Q: The target is 8-oxo-dGTP diphosphatase from Bacillales: MQRVTNCILKHQNHILLLQKPSKGWYAMPGGKMEQGENIKESVIREFKEETGLYLMEPKLRGVFTMVKKEQYSLEKEWMMYTFFCDCFEGELLEQSKEGKLKWIPVEEVSNLPTAPSDKFIHQHLLHRQAILYGTFEYGADYQLTDYRFN

The starting minibinder is: GEVYTEKSPLTRDQKRELYKRYLVNDEGYTAEEANAEFDSLYNYVMEEADDPFDADYDAALNRLKEVIRKGAQ

In silico complex, binder last:
């Protein structure tokens, strides 16, 4: 099963997001966990690779089973571990290989084009410190068809 | 050939066989070419891609789905 880590980095009432070039959608910086890493190592490495910033003490705030239903047994399931951080070192890259890095005001985030599940994840991570456990299920058309939290 | 239904999970080998069947029988591929294309797209979609909202992911997935569908007809 694939494992993915990402993080909301909050600074001065803004969060750092990556605008993907193909669809213009915003995503939390992160990526695929490598062999032998733990999830904290993964998110620190991925975030630095994509943004140039080193996260200082990121906190785990979300553990999600992600499901994409598909015909012909091509459905995909992965674990996503989402962190929150408000302390960092380094300088933001001028260009990221994955897209454009932008500091977004917290109050503007709900209006951005994002994956539908990100709406729930942003709402939780910006307002709660407890770990959210959840499952998000997408249909073949990329619609969020079901979700549940614990 | 076996008849596959949506009620039964397809294994990777069963998906490859449907994929190969169409390309070899109808599109002039060799078995080696069809298997190589399947394995490349399948590995990308199921193992390598980390963003299922990416256009490249969508294209690879749609190619897999279309060819498998035709092989199952």
């Amino acid at each position: 099963m694939q494992r993915v880590t990402n993080c909301i980095l909050k600074h001065q009432n803004h969060i750092l997001l990556l605008q993907k070039p193909s669809k213009g959608w915003y995503a939390m910086p992160g990526g695929k966990m490598e062999q032998g890493e733990n999830i904290k190592e993964s998110v620190i490495r991925e975030f630095k690779e994509e943004t140039g910033l080193y996260l200082m003490e990121p906190k785990l705030r979300g553990v999600f089973t992600m499901v994409k239903k598909e015909q012909y047994s091509l459905e995909k399931e992965w674990m996503m571990y989402t962190f929150f951080c408000d302390c960092f070192e380094g300088e933001l890259l001028e260009q990221s290989k994955e897209g454009k890095l932008k500091w977004i005001p917290v109050e503007e985030v709900s209006n951005l084009p994002t994956a539908p599940s990100d709406k729930f994840i942003h709402q939780h991570l910006l307002h709660r410190q407890a770990i959210l456990y959840g499952t998000f299920e997408y249909g073949a058309d990329y619609q969020l068809t079901d979700y549940r939290f614990n | 050939g076996e008849v596959y239904t949506e009620k039964s999970p397809l294994t990777r080998d069963q998906k490859r066989e449907l994929y190969k069947r169409y390309l070899v029988n109808d599109e002039g591929y060799t078995a080696e070419e069809a298997n190589a294309e399947f394995d490349s797209l399948y590995n990308y979609v199921m193992e390598e891609a980390d963003d299922p909202f990416d256009a490249d992911y969508d294209a690879a997935l749609n190619r897999l789905k279309e060819v498998i569908r035709k092989g199952a007809q």

A: All structures and binding changes here come from a computational model judging predicted interfaces, not from measurement.

Q: I'm worried that M46F, D51N and F53Y together might wreck binding. Should I be?

A: Yes, binding is predicted to worsen. In the starting binder, M46 rests against target L74, D51 forms a salt bridge with target K20, and F53 nestles among target W25, A115, Y138 and Y142. The mutant has no reliable pose, and no single substitution can be blamed. The starting design remains the template, the best so far, on which each mutant is built.

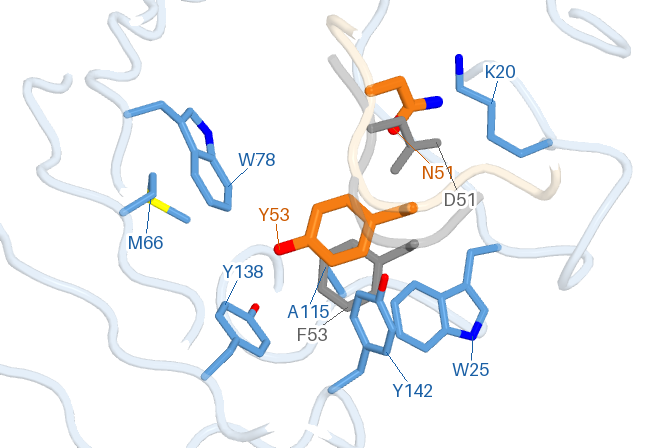
Binder F53Y and D51N near target K20, W25, W78 and Y142, with old side chains gray, new ones orange and target residues blue. The close-ups each come from a single predicted structure, whose polar contacts are dashed; the text counts only contacts that most of the models share.

Q: Does K15Y with M46Y leave binding unchanged?

A: No, predicted binding drops sharply. K15, in the binder's first helix, hydrogen-bonds to the backbone of target S73, and both it and second-helix M46 touch target L74. Two tyrosines may crowd this target loop, although the mutant cannot be placed with confidence.

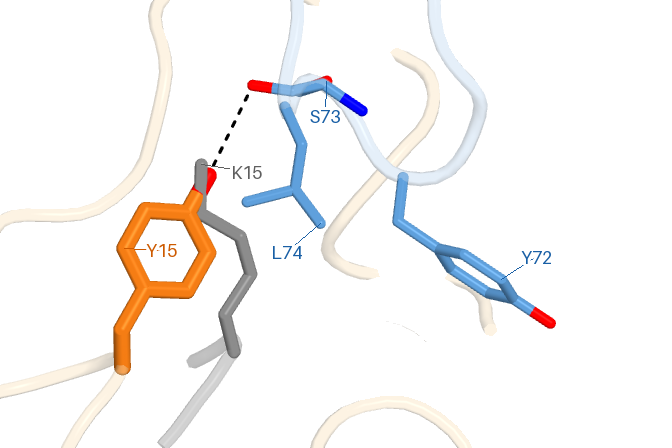
Binder K15Y beside target Y72, S73 and L74.

Q: Do D50L and Y57L make the association less stable?

A: Yes, the modelled association is less stable. Binder loop residue D50 lies against target K32, and Y57 in the third helix lies against target K76. An acid and an aromatic ring can both suit a neighbouring lysine better than leucine does, but without a dependable pose that is conjecture.

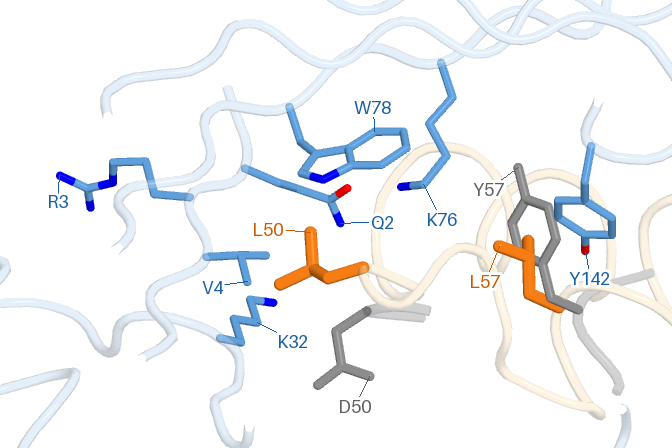
Binder D50L and Y57L with target Q2, K32, K76 and W78.

Q: Does the E48Y mutant bind more tightly than the template?

A: No, it is expected to bind about as tightly. Position 48, in the binder's second helix, only grazes target K32 with either side chain. A salt bridge appears between binder D58 and target K23 without evident benefit, and the template keeps E48.

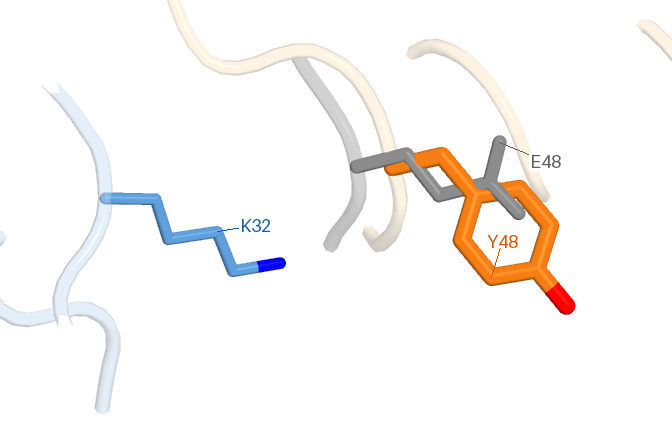
Binder E48Y beside target K32.

Q: Does D51A improve recognition of the target?

A: Yes, predicted recognition improves. This binder loop position trades its salt bridge with target K20 for nonpolar contact with target W78, while binder P52 loses a backbone hydrogen bond to target Y142. Exposed salt bridges often contribute little because water competes for both charges, which may make the trade affordable. A51 enters the template.

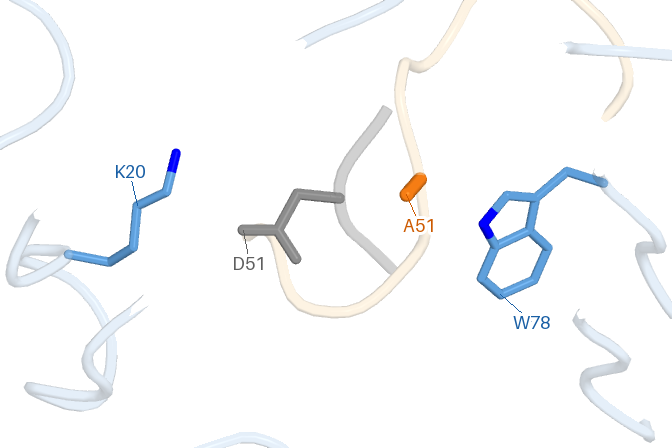
Binder D51A with target K20 and W78.

Q: Should I worry that K15Q with I68M might wreck binding?

A: No, the pair is predicted to enhance it. Binder K15 hydrogen-bonds to the backbone of target S73, whereas Q15 reaches the backbones of both Y72 and S73, plausibly because an amide can both donate and accept hydrogen bonds. In the binder's third helix, M68 leans on target Y72 as isoleucine does. Both substitutions are carried forward, though their separate contributions are unknown.

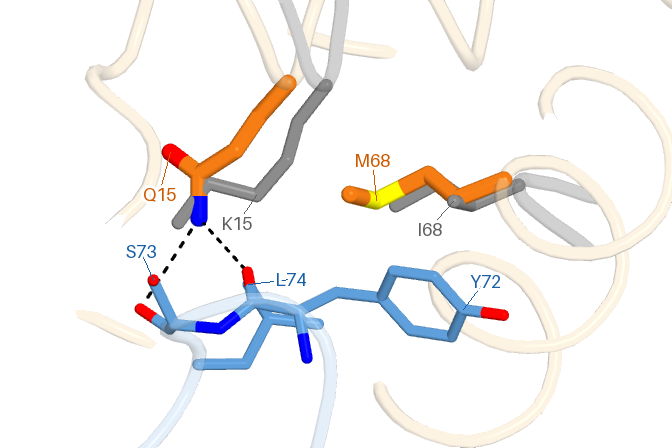
Binder K15Q and I68M around target Y72, S73 and L74.

Q: Does P52V leave binding unchanged?

A: No, computed binding falls steeply. In the binder's loop, P52 merely brushes target K20, while valine settles against target W78 and Y142. However, the pose shifts: binder A49 loses its backbone hydrogen bond to target K76, and binder D50 lets go of target Q2 and K32. The new packing seems to cost more than it brings in this template.

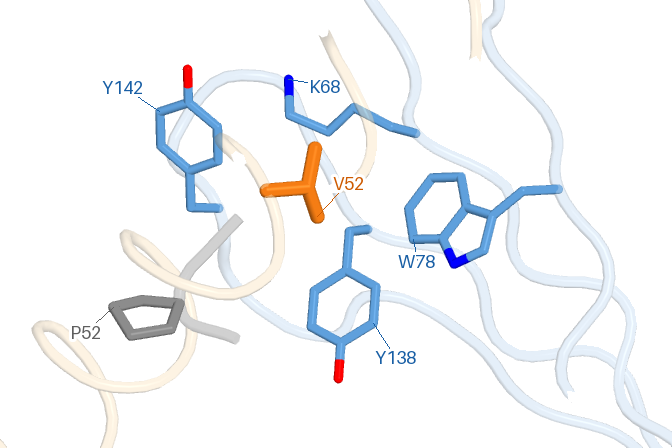
Binder P52V near target K68, W78, Y138 and Y142, with the old binder laid onto the new pose.

Q: Do Q15G and P52I destabilize the complex?

A: Yes, it is predicted to be far less stable. Glycine has no side chain to maintain binder Q15's hydrogen bonds to target Y72 and S73. Binder I52 gains contact with target W25, W78 and Y142 and a backbone hydrogen bond to target K23, but binder F53 exchanges target K68 and K76 for W25. Either the lost anchor or the rearranged loop contacts could be responsible.

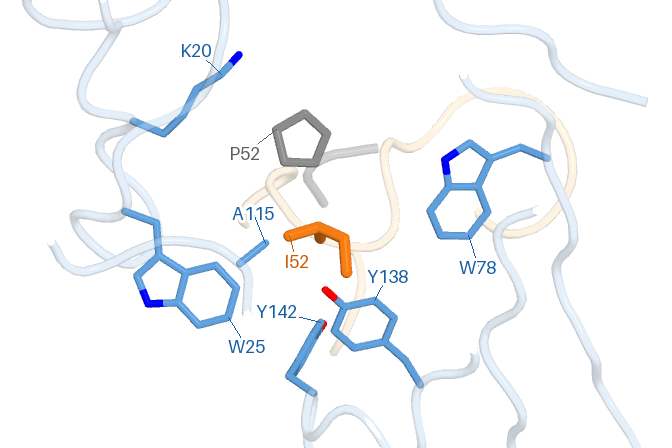
Binder P52I among target K20, W25, W78 and Y142.

Q: Does the M46R mutant bind more tightly than the template?

A: No, much less tightly in the prediction. Arginine hydrogen-bonds to the backbone of target E75 but gives up methionine's packing against target L74. A polar bond is apparently poor compensation for nonpolar cover on that leucine.

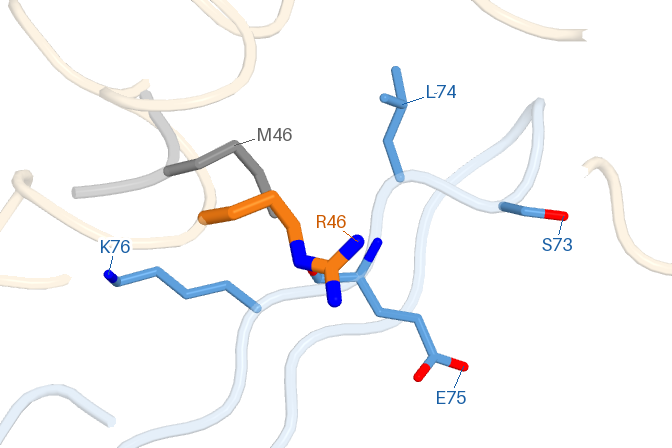
Binder M46R beside target S73, L74, E75 and K76.

Q: Does reverting with A51D improve recognition?

A: No, predicted recognition is essentially unaffected. The salt bridge to target K20 returns, as does binder P52's backbone hydrogen bond to target Y142, while binder F53 loses target K68 and K76. The contacts don't explain why alanine's earlier advantage is missing here. The template keeps A51.

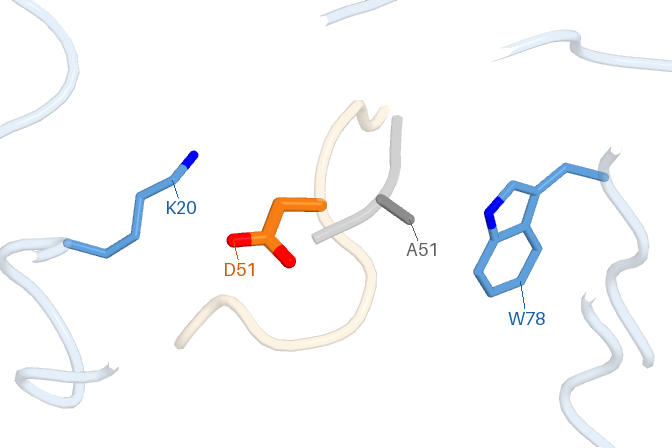
Binder A51D with target K20 and W78.

Q: I'm worried L64N might wreck binding. Should I be?

A: Yes, binding is predicted to worsen greatly. L64, in the binder's third helix, joins Y42, M46 and L61 in surrounding target L74. Asparagine is similar in size but polar, and burying an amide without partners is costly, which may be why no convincing pose emerges.

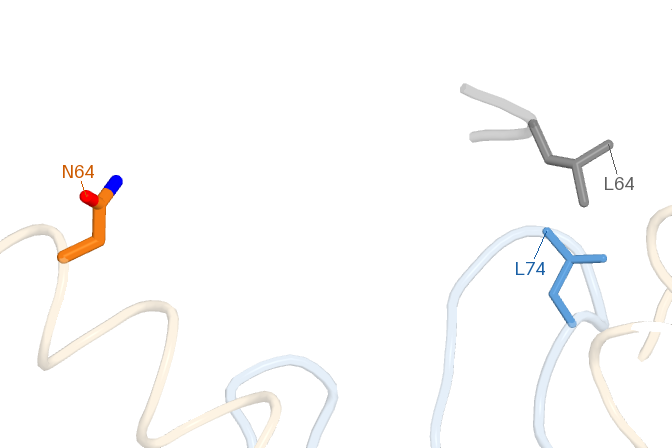
Binder L64N beside target L74, with the mutant laid onto the template's pose.

Q: Is binding unchanged by V45E?

A: No, modelled binding goes down a long way. V45, in the binder's second helix, hydrogen-bonds through its backbone to target K76. Glutamate makes a salt bridge with that lysine instead, while binder D50 loses its contacts with target Q2 and K32. The charge pair looks attractive, but it may unsettle the neighbouring binder loop.

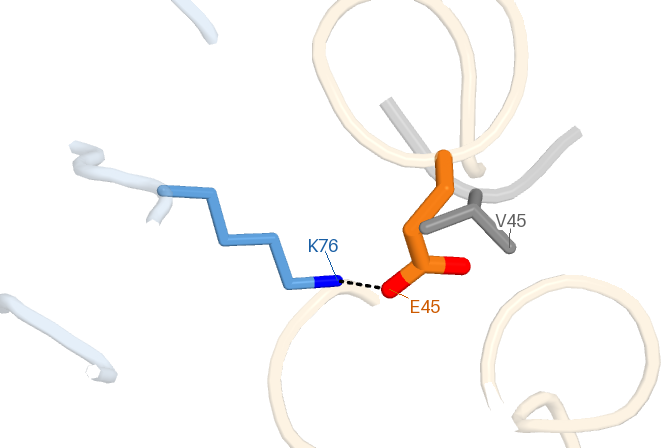
Binder V45E beside target K76.

Q: Do E48D and L61P make the association less stable?

A: Yes, far less stable by prediction, with no trustworthy pose. Binder E48 has no lasting target contact, whereas L61 sits against target E70 and L74. Proline is the likelier culprit, since it shortens that side chain and interrupts the third helix's backbone hydrogen bonding, but its effect isn't isolated.

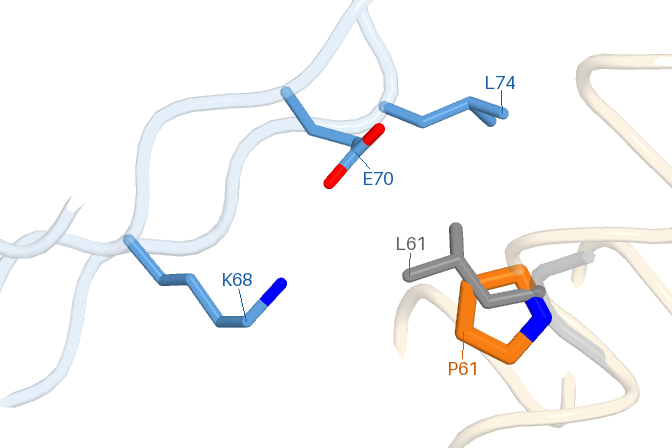
Binder L61P near target K68, E70 and L74, with the mutant laid onto the template's pose.

Q: Does M46F alone give tighter binding than the template?

A: No, binding is expected to be much weaker, and the pose becomes uncertain. Phenylalanine is nonpolar, so that property alone isn't enough beside target L74. Together with the arginine result, this suggests that binder position 46 needs a side chain that is slim and flexible as well as uncharged.

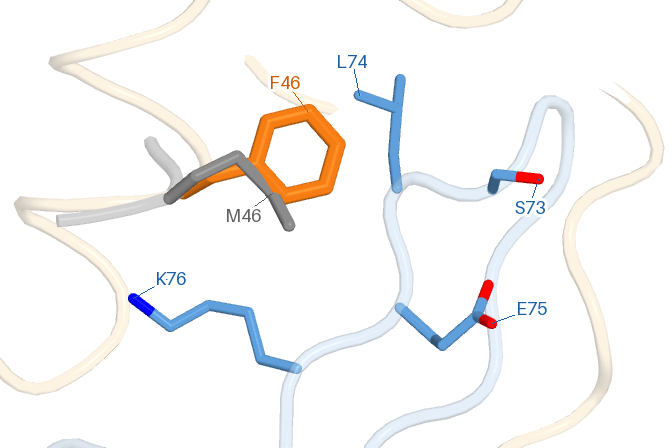
Binder M46F near target S73, L74, E75 and K76, with the mutant laid onto the template's pose.

Q: Do A51D, P52V and A72I together improve recognition?

A: Yes, predicted recognition improves, and all three join the template. Binder D51 swaps contact with target W78 for the salt bridge to K20, while V52 lies against target K76 and W78. In the third helix, binder I72 reaches target Y72, where alanine makes no steady contact. Binder F53 also moves from target K68 and K76 to W25 and A115.

Alone, A51D is about neutral and P52V is very harmful in the predictions. Perhaps aspartate frees target W78 for valine, or perhaps isoleucine outweighs a cost in the loop; this mutant can't separate those explanations.

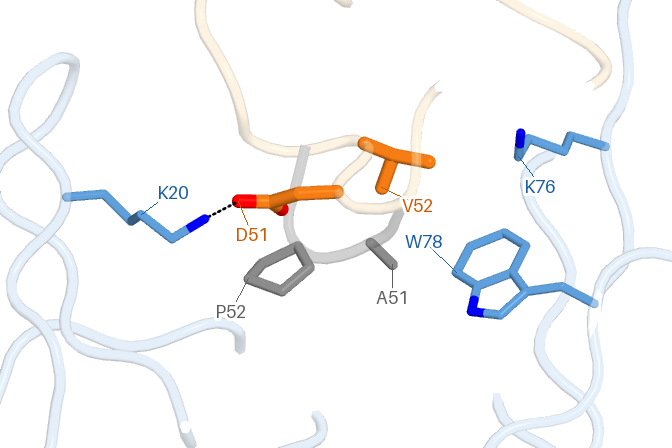
Binder P52V and A51D near target K20, K76 and W78, with the old binder laid onto the new pose.

Q: Should I worry about combining Y42K, D50Y and D58V?

A: Yes, predicted binding is far worse. In the template, Y42 touches target L74, D50 hydrogen-bonds to the backbone of target K32, and D58 hydrogen-bonds to target Y142. The mutant puts a charge by the leucine and removes two acidic hydrogen-bond acceptors. Any of these could matter, and there is no reliable pose to consult.

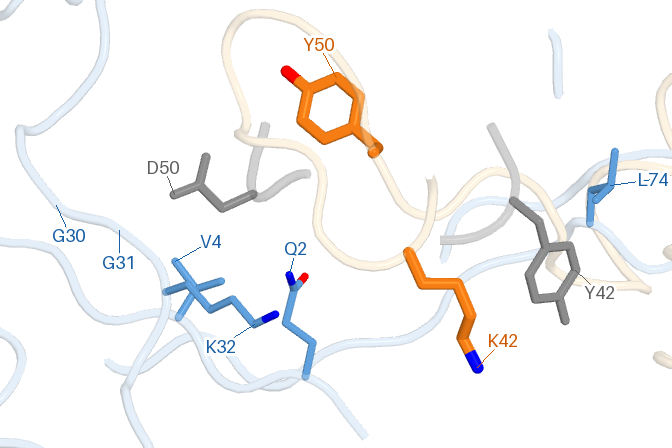
Binder D50Y and Y42K near target Q2, K32 and L74, with the mutant laid onto the template's pose.

Q: Does D50N leave binding unchanged?

A: No, computed binding drops sharply. Asparagine still touches target K32 but loses the hydrogen bond to its backbone, and binder E47 loses a backbone hydrogen bond to target Q2. A few contacts gained elsewhere don't compensate. Since the two side chains are almost the same shape, the charged carboxylate is probably what suits this site.

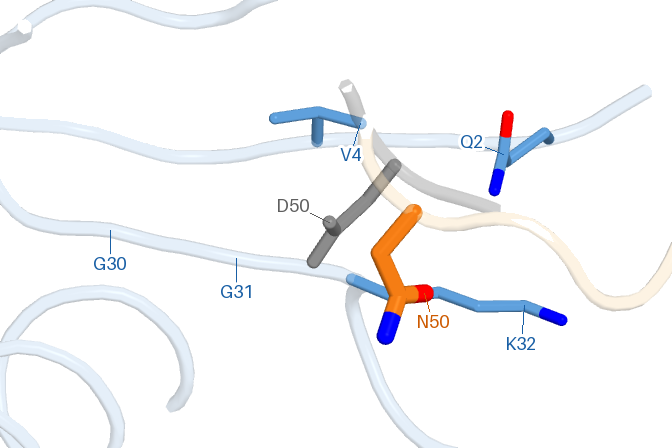
Binder D50N with target Q2, V4, G31 and K32.

Q: Do L10H and Q15F make the complex less stable?

A: Yes, the modelled complex is much less stable. Binder loop residue L10 touches target Y72 and makes a backbone hydrogen bond to target S73; histidine holds neither. F15 meets target Y72 but cannot supply glutamine's hydrogen bonds. Binder L61 and L64 also lose target L74, and binder K65 loses packing with target E70, suggesting that the grip on this whole loop loosens.

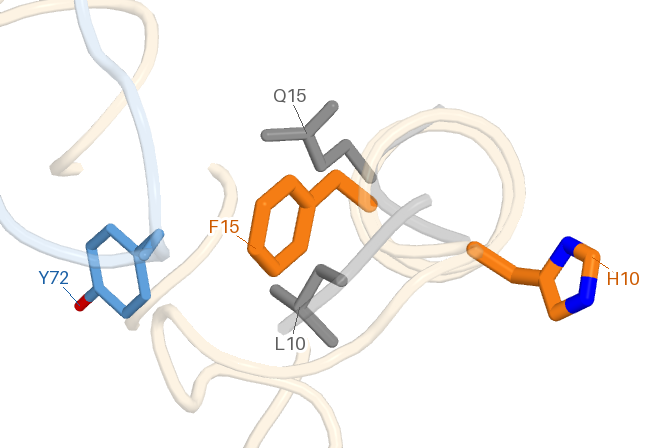
Binder Q15F and L10H beside target Y72, with the old binder laid onto the new pose.

Q: Does the mutant with M46E, E47Y and L61N bind more tightly than the template?

A: No, far less tightly by prediction, and it cannot be placed reliably. Binder M46 and L61 both cover target L74, so polar replacements probably spoil that nonpolar pocket. Binder E47 bonds to target Q2 and K32 through its backbone, which makes the tyrosine's role harder to judge.

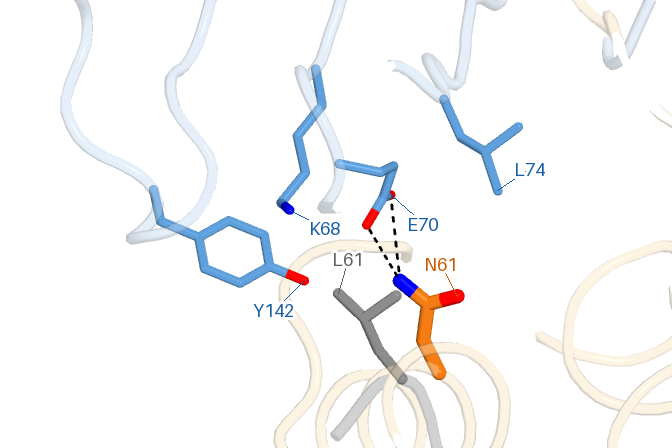
Binder L61N with target K68, E70, L74 and Y142.

Q: Which design comes out best overall?

A: The template carrying K15Q, P52V, I68M and A72I, with position 51 back to aspartate. It is predicted to bind far better than the starting design, through a confidently modelled interface.

Its sequence is: GEVYTEKSPLTRDQQRELYKRYLVNDEGYTAEEANAEFDSLYNYVMEEADDVFDADYDAALNRLKEVMRKGIQ

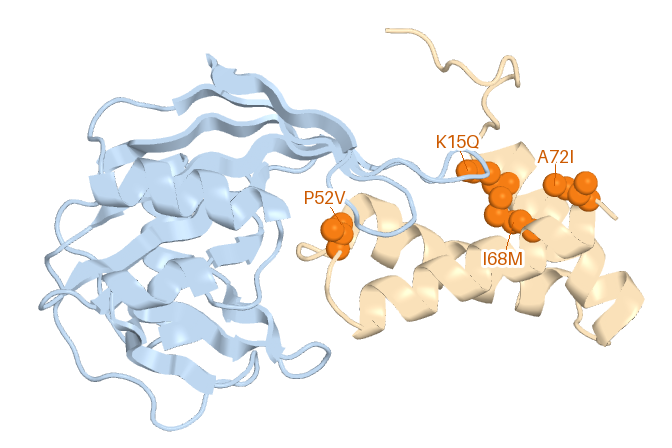
The whole final complex, with the target pale blue, the binder pale orange and side chains that differ from the start as orange spheres.

Q: What does this target want from a binder?

A: The predictions favor a close grip on the target loop from E70 to E75. Binder Y42, M46, L61 and L64 enclose target L74, with flexible methionine preferred at 46. Nonpolar binder L10, M68 and I72 cover target Y72, while the amide of Q15 bonds to that loop's backbone.

In the binder's own loop, they favor aspartate at 50 for the backbone of target K32, and retain F53 among target W25, A115, Y138 and Y142. Binder position 51 accepts alanine or aspartate, while valine at 52 is favored only in the company of D51 and I72.

They argue against polar or charged replacements around target L74, an aromatic ring at binder position 46 and, probably, proline within the third helix. They also discourage gaining a salt bridge or hydrogen bond at the expense of existing contacts, as V45E and M46R do.